# Reading an antibody interface on a HEPN domain

The starting design is an antibody Fv set against a largely helical face of a HEPN domain-containing protein from candidate division MSBL1.

Target sequence: MDDLEELEFKDEESAFRTAKKLQKEAMKMLREGDIRNAAEKAWGTTLNAVRGAILAKRIAEPGDLEVSTGVSKNIREAVPENLVDEYFKRMGELHGACFYNGVCTGVERDIRRTGDIVRKFKEEARK

Starting design: VH: QVQLVQSGAEVKKPGASVKVSCKASGYDFEELFIHWVRQAPGQRPEWMGWIFVGTGLIKYSQKFQDRVNLTRDTSASTVFMELINLRFEDTAIYYCIRDPGPGPWGQGTLVTVSS VL: EIVLTQSPLSLPVTLGQPASISCRSSQDVYEKNSGNWLNWFQQRPGQSPRRLIYKASNRASGVPDRFSGSGSGTDFTLRISRVEAEDIGVYYCMQTRDFPATFGQGTRLEIK

Predicted complex (target, then binder):
Amino acid sequence: MDDLEELEFKDEESAFRTAKKLQKEAMKMLREGDIRNAAEKAWGTTLNAVRGAILAKRIAEPGDLEVSTGVSKNIREAVPENLVDEYFKRMGELHGACFYNGVCTGVERDIRRTGDIVRKFKEEARK
Amino acid sequence: QVQLVQSGAEVKKPGASVKVSCKASGYDFEELFIHWVRQAPGQRPEWMGWIFVGTGLIKYSQKFQDRVNLTRDTSASTVFMELINLRFEDTAIYYCIRDPGPGPWGQGTLVTVSS
Amino acid sequence: EIVLTQSPLSLPVTLGQPASISCRSSQDVYEKNSGNWLNWFQQRPGQSPRRLIYKASNRASGVPDRFSGSGSGTDFTLRISRVEAEDIGVYYCMQTRDFPATFGQGTRLEIK
């Protein structure tokens, strides 16, 4: 998840900036054939996009969102159910199954589509 | 602190079924990845399957896929492992485990298959 | 499946002395940018296993610093610098590099 650089999500803008950075890393890892780490970066991208939406709507403070539990508790107030479903799908398939358990069948498509998911969270953040 | 509390010991006959429960407390149930592992006497632990509570996504080991069924009851914060057509060699302690977190294994459920 | 082979299977030790347990993997468990997908567990008598070491060398929270892990690729070692009475039990390595996760046979640590 973390690298040598500090990951920030003090506000909406920094959360989406971090998401963009992580997605670039995910695509690089995917091109290098490192699918488990690409999946984890794409999950981190998704997580930070949700953080951005929650912070934009002032539903929680940054400290409450440092762990996924705080994000999971607040996401339903921030975005429509289809994006809630996408968040949990990515938690299960990218983070759990692929990264931690090595079961990566069919995840490359989800990794490539993460940029579209970030855009959808950004659109919800503006409302 | 995260806790996983399992149902009590079971004694079963060959050909029967057992359903072991694993109740989670101390965190958001929808985030849980729950593994099931068993340990027969004197044997190494053996991975059986995995369930992600948030979506119901399931993966089984090939060895158990025809006999194990993992389910969840979100209203009770509980996951279940059912093993059917029990054999003597299924005698083991069955554990639920939160992965990938730092949480402990459940306390274990002894299932004894005896005629 | 990846096979993990532990040695020794039984390890009698004297209190206060060091102990070392080896785990050899049939396949490389190293992954670029993740390190080694190798864990060590301790199972005290009558208790469920607990994780001691993850990613070959990182101590889990609450694990005393007398426990350390080392190695890479296919050869791994769990070391206890000074064995205490509470360390009696069985120790397992486990890999999550490839599905399904697999365990070693276990090493029973006993006091002489």

Binder residues carry HC (heavy chain) or LC (light chain), and unprefixed residues belong to the target. Numbering runs sequentially along each chain. Every structure and binding effect described here is computed rather than measured.

HC Phe33, HC Trp50 and HC Phe52 cover the target from Phe88 to Ala97. Nearby, HC Glu30 forms a salt bridge with Arg76, and HC Glu31 hydrogen-bonds to Ser68, Thr69 and Ser72. The LC loops gather around Asp34, Arg36 and Asn37.

## 1. HC 100, LC 96 and LC 99

Valine in place of HC Pro100, glutamate in place of LC Thr96 and aspartate in place of LC Phe99 together appear severely detrimental to predicted binding. The original residues meet Tyr100, Arg36 and Val103, respectively. The variant cannot be placed reliably, so its contacts are unknown, though charge beside nonpolar Val103 may be costly. The starting design remains the current lead.

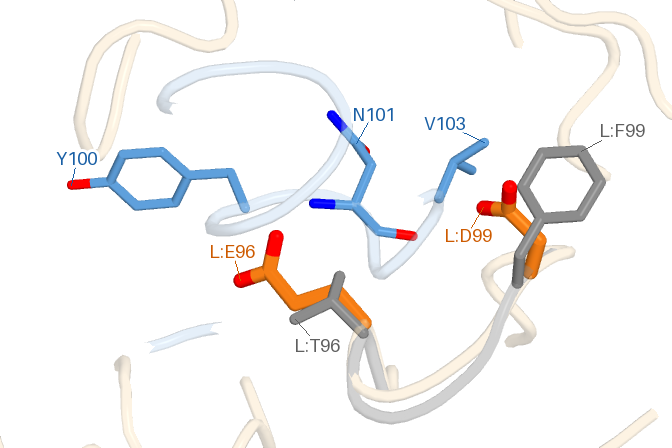
LC Glu96 and LC Asp99 are overlaid on the earlier pose near Tyr100, Asn101 and Val103, with old side chains gray, new ones orange and target residues blue. These views use one predicted model apiece and draw its polar contacts as dashes; the text follows the consensus of the predictions, so the two can differ.

## 2. HC 28, LC 31 and LC 32

With proline in place of HC Asp28, tyrosine in place of LC Glu31 and arginine in place of LC Lys32, the variant is, by the model's reckoning, a stronger binder than the current lead. LC Glu31 pairs with Arg36 but sits near negatively charged Asp34. Tyrosine instead hydrogen-bonds to Asp34 and the Arg36 backbone. The arginine rests against Asp34 and the proline against Thr69, although HC Glu31 loses its bonds to Thr69. Reduced repulsion may help, but no edit earns sole credit. All three carry forward.

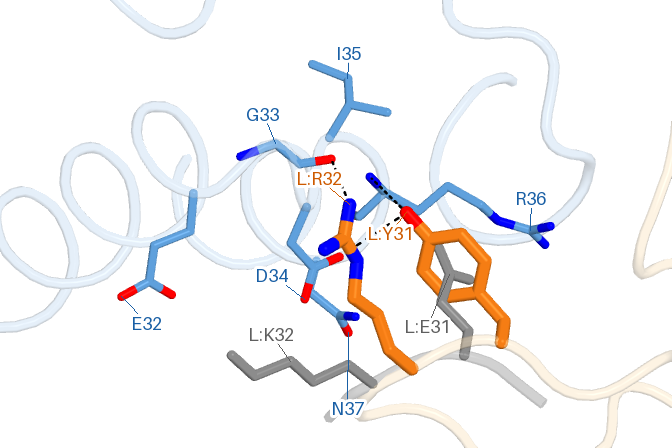
LC Tyr31 and LC Arg32 are shown with the target stretch from Glu32 to Asn37.

## 3. LC 96

In this model, serine in place of LC Thr96 appears to leave the binder no better or worse at binding. Both residues bond to Arg36 through their backbone, which probably makes threonine's methyl group dispensable. Threonine stays.

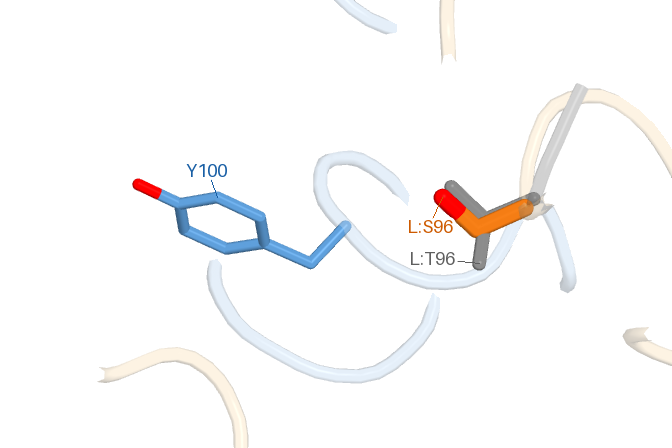
Serine in place of LC Thr96 is shown with Tyr100.

## 4. HC 28, HC 35 and HC 55

For the binder carrying aspartate in place of HC Pro28, threonine in place of HC His35 and serine in place of HC Thr55, predicted association is favored over the current lead. HC 28 still touches Thr69, HC 55 still touches Phe88, and HC 35 gives up a marginal contact with Asn101. HC Glu31 regains its hydrogen bonds to Thr69, perhaps because its loop settles differently. This variant becomes the current lead.

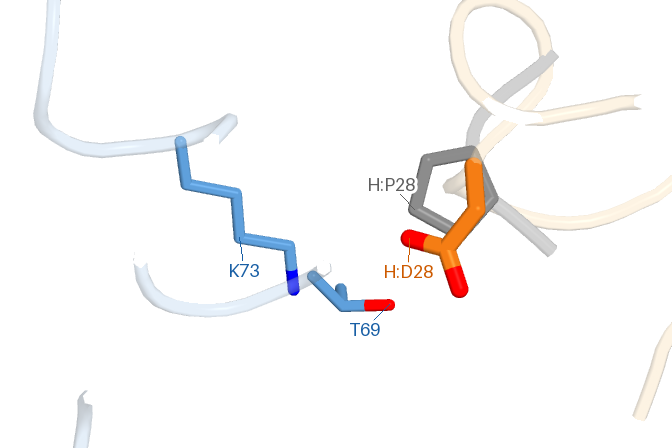
Aspartate in place of HC Pro28 is shown with Thr69 and Lys73.

## 5. HC 52, LC 31 and LC 54

Introduced together, leucine in place of HC Phe52, histidine in place of LC Tyr31 and tryptophan in place of LC Tyr54 are a major setback for predicted binding. In the current lead, HC Phe52 lies against Phe88, Met91 and Gly92, LC Tyr31 bonds to Asp34, and LC Tyr54 has no lasting contact. No dependable arrangement emerges for the variant, so lost aromatic packing is only a possible cause. The edits are dropped.

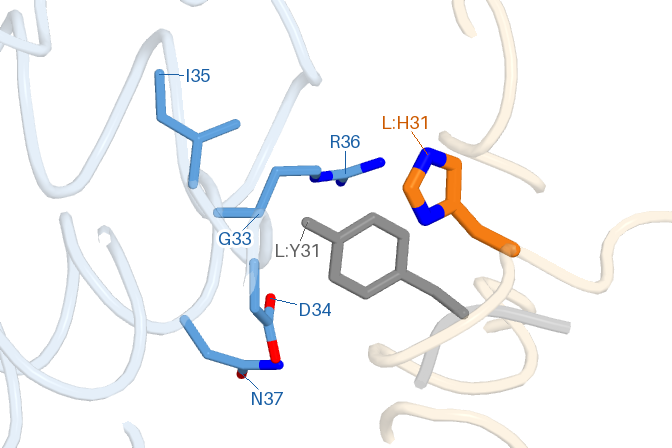
Histidine in place of LC Tyr31 is shown with Asp34, Ile35 and Arg36.

## 6. LC 31, LC 54 and LC 96

The edits are phenylalanine in place of LC Tyr31, glycine in place of LC Tyr54 and proline in place of LC Thr96. The modelled hold on the target is much looser. Lacking a hydroxyl, phenylalanine touches Arg36 and Phe99 but forfeits tyrosine's hydrogen bonds. Proline loses the backbone bond to Arg36, while glycine stays out of steady contact. LC Ser34 also releases Asn37, and LC Trp37 leaves Arg36, suggesting a wider disturbance. None is kept.

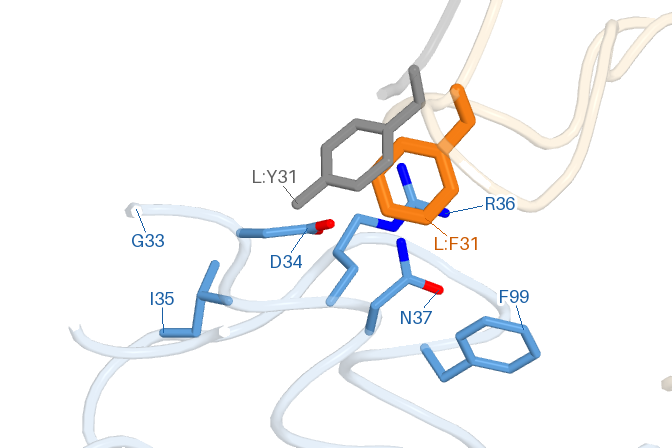
Phenylalanine in place of LC Tyr31 is shown with Asp34, Arg36 and Phe99.

## 7. HC 33, HC 55 and HC 57

Tryptophan in place of HC Phe33, glycine in place of HC Ser55 and phenylalanine in place of HC Leu57 appear highly detrimental to computed binding. HC 33 trades Met91 and His95 for Gly92 and Ala97, HC 57 moves from Gly92 and Glu93 to Ala97, and glycine only grazes Phe88. Larger rings may fit poorly against this closely covered helix. The current lead stands.

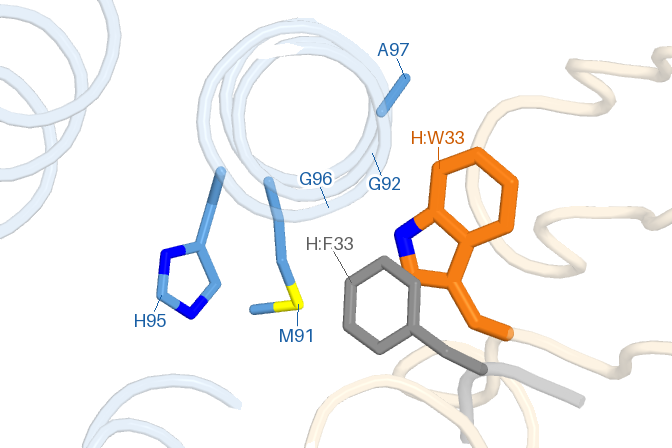
Tryptophan in place of HC Phe33 is shown with Met91, Gly92, His95, Gly96 and Ala97.

## 8. LC 32

By the model's reckoning, the variant with lysine in place of LC Arg32 is about as good a binder as the current lead. Arginine's contacts with Asp34 and the Glu32 backbone disappear, while the bond from the binder's backbone to Asn37 survives. Those extra contacts seem to add little, but arginine stays.

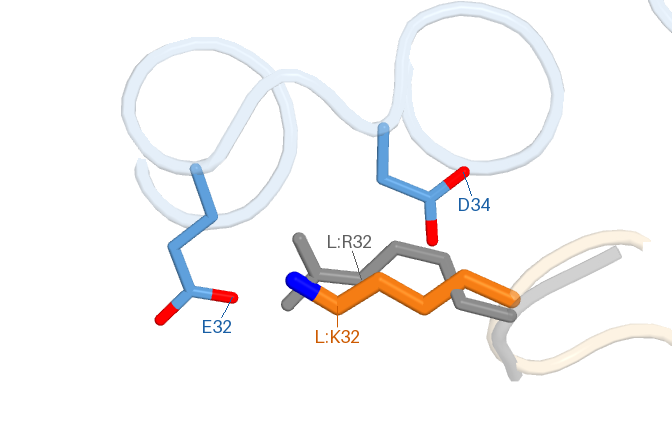
Lysine in place of LC Arg32 is shown with Glu32 and Asp34.

## 9. HC 31, HC 57 and LC 97

In this model, histidine in place of both HC Glu31 and HC Leu57, with glutamate in place of LC Arg97, appears to leave the binder far worse at binding. HC His31 keeps hydrogen bonds to Ser68 and Ser72 but not Thr69. HC His57 bonds to Glu93 and leaves Gly92. LC Glu97 retains the backbone bond to Arg36 while removing a like-charge pairing. These modest shifts do not explain so large a loss. The variant is set aside.

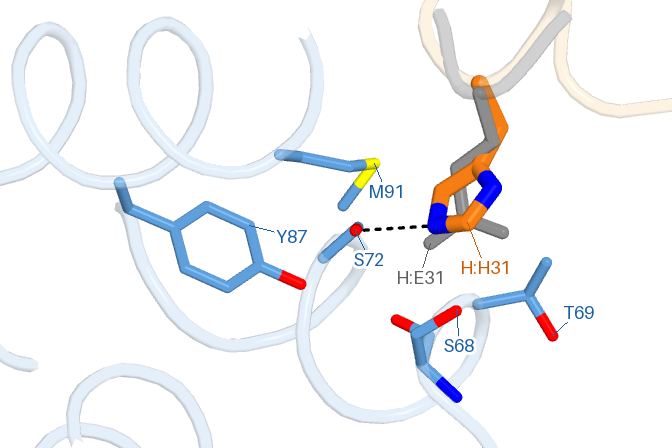
Histidine in place of HC Glu31 is shown with Ser68, Thr69, Ser72 and Met91.

## 10. HC 55, LC 31 and LC 32

With threonine in place of HC Ser55, glutamate in place of LC Tyr31 and lysine in place of LC Arg32, predicted association is on par with the current lead, which is retained. Threonine keeps the Phe88 contact, lysine only brushes the target, and glutamate's salt bridge to Arg36 may offset tyrosine's lost bonds. This variant differs from the start only by HC Thr35, suggesting that this residue contributes to the earlier gains, although direct contacts do not show how.

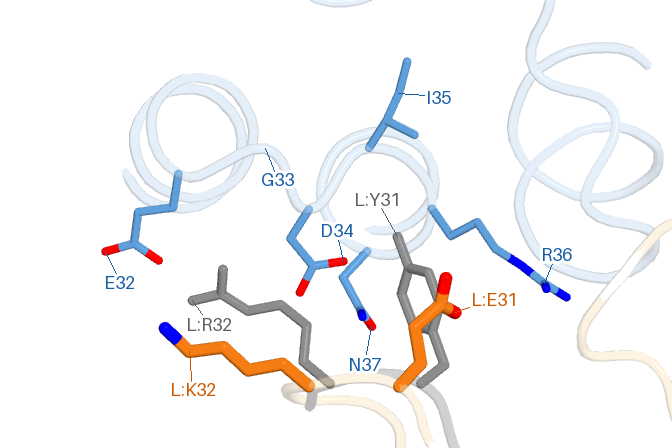
LC Glu31 and LC Lys32 are shown with the target stretch from Glu32 to Asn37.

## 11. LC 54

Introduced into this binder, valine in place of LC Tyr54 is a neutral change for predicted binding. Neither residue at this framework position steadily touches the target, which probably explains the tolerance. Tyrosine remains.

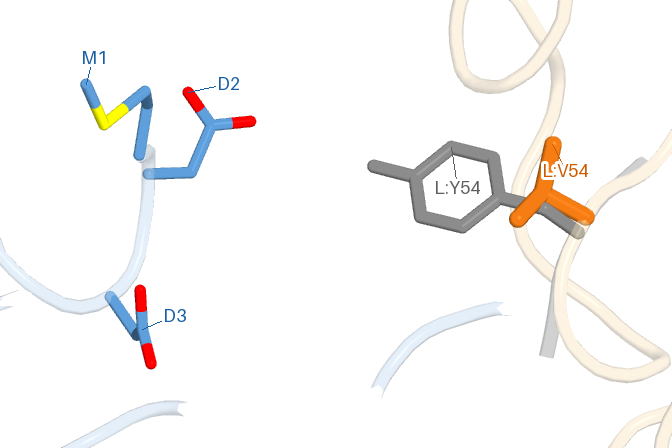
Valine in place of LC Tyr54 is shown with Met1, Asp2 and Asp3.

## 12. LC 31

The edit is arginine in place of LC Tyr31, and the computed hold on the target is far looser. Tyrosine's bonds to Asp34 and the Ile35 and Arg36 backbone give way to a positive charge beside Arg36. Neighboring LC Arg32 and LC Asn33 lose their hydrogen bonds too, so repulsion plausibly unsettles the loop. The edit is discarded.

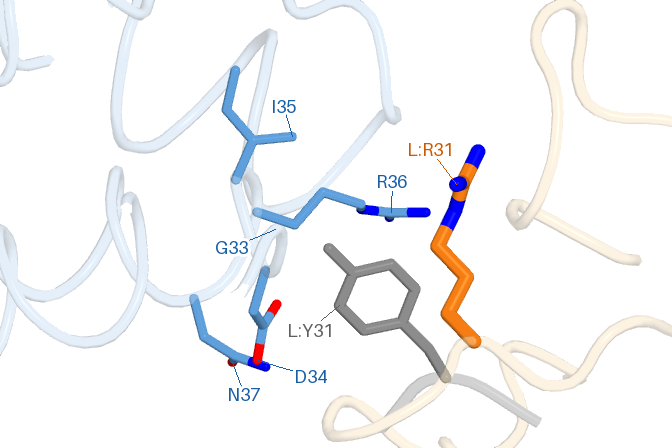
Arginine in place of LC Tyr31 is shown with Asp34, Arg36 and Asn37.

## 13. HC 31

Leucine in place of HC Glu31 appears beneficial to predicted binding. It gives up glutamate's hydrogen bonds yet still nestles against Ser68, Thr69, Ser72 and Met91, and HC Tyr27 now reaches Thr69. Leucine probably fills this site without the cost of stripping water from a charge. The edit joins the current lead.

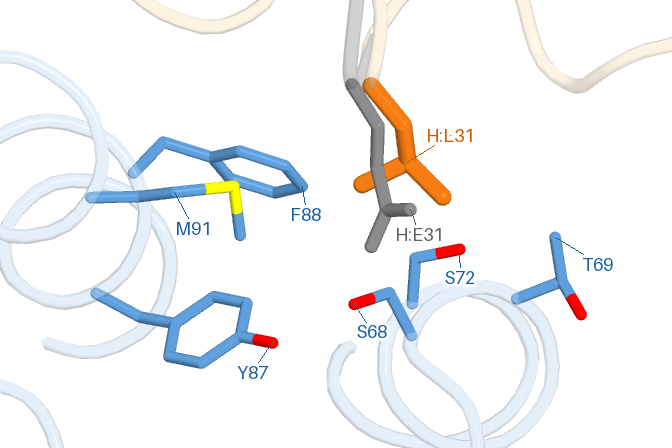
Leucine in place of HC Glu31 is shown with Ser68, Thr69, Ser72 and Met91.

## 14. HC 28, HC 31 and HC 55

With threonine in place of both HC Asp28 and HC Ser55, and tyrosine in place of HC Leu31, the model rates the variant a weaker binder than the current lead. HC 28 loses Thr69 and Ser72, while HC 55 keeps Phe88. Tyrosine reaches Phe88 and the Ser72 and Lys73 backbone but leaves Ser68 and Met91, perhaps being too long for leucine's niche. These edits are not adopted.

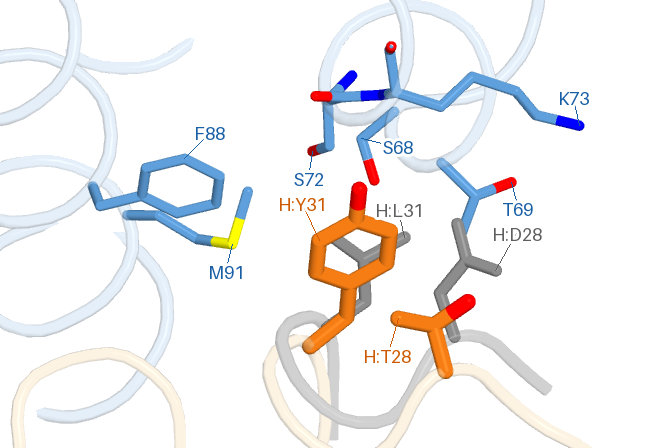
HC Tyr31 and HC Thr28 are shown with Ser68, Thr69, Ser72, Lys73, Phe88 and Met91.

## What this target wants

Variant 13 is the best design overall, with a confidently modelled interface and far better predicted binding than the start. It carries HC Leu31, HC Thr35, HC Ser55, LC Tyr31 and LC Arg32.

Final design: VH: QVQLVQSGAEVKKPGASVKVSCKASGYDFELLFITWVRQAPGQRPEWMGWIFVGSGLIKYSQKFQDRVNLTRDTSASTVFMELINLRFEDTAIYYCIRDPGPGPWGQGTLVTVSS VL: EIVLTQSPLSLPVTLGQPASISCRSSQDVYYRNSGNWLNWFQQRPGQSPRRLIYKASNRASGVPDRFSGSGSGTDFTLRISRVEAEDIGVYYCMQTRDFPATFGQGTRLEIK

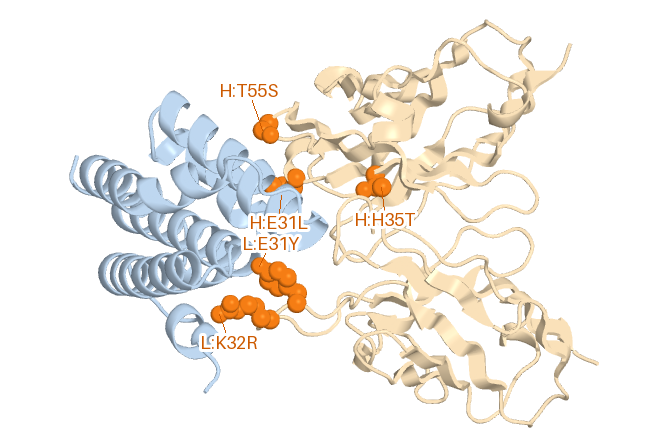
The final complex shows the target in pale blue, the binder in pale orange and side chains that differ from the start as orange spheres.

On the HC side, the predictions favor leucine at HC 31 against Ser68, Thr69, Ser72 and Met91, even at the expense of hydrogen bonds. Less directly, they support threonine at HC 35 and keeping HC Phe33, HC Phe52 and HC Leu57 over the helix around Gly92. Serine or threonine serves at HC 55.

On the LC side, they favor a hydrogen-bonding or oppositely charged partner for Arg36, namely tyrosine or glutamate at LC 31. LC 32 accepts arginine or lysine, and LC 96 accepts threonine or serine, both preserving the backbone bond to Arg36.

The clearest thing to avoid is arginine at LC 31. Combined edits also caution against larger rings at HC 33 and HC 57, proline at LC 96, and acidic residues at LC 96 and LC 99.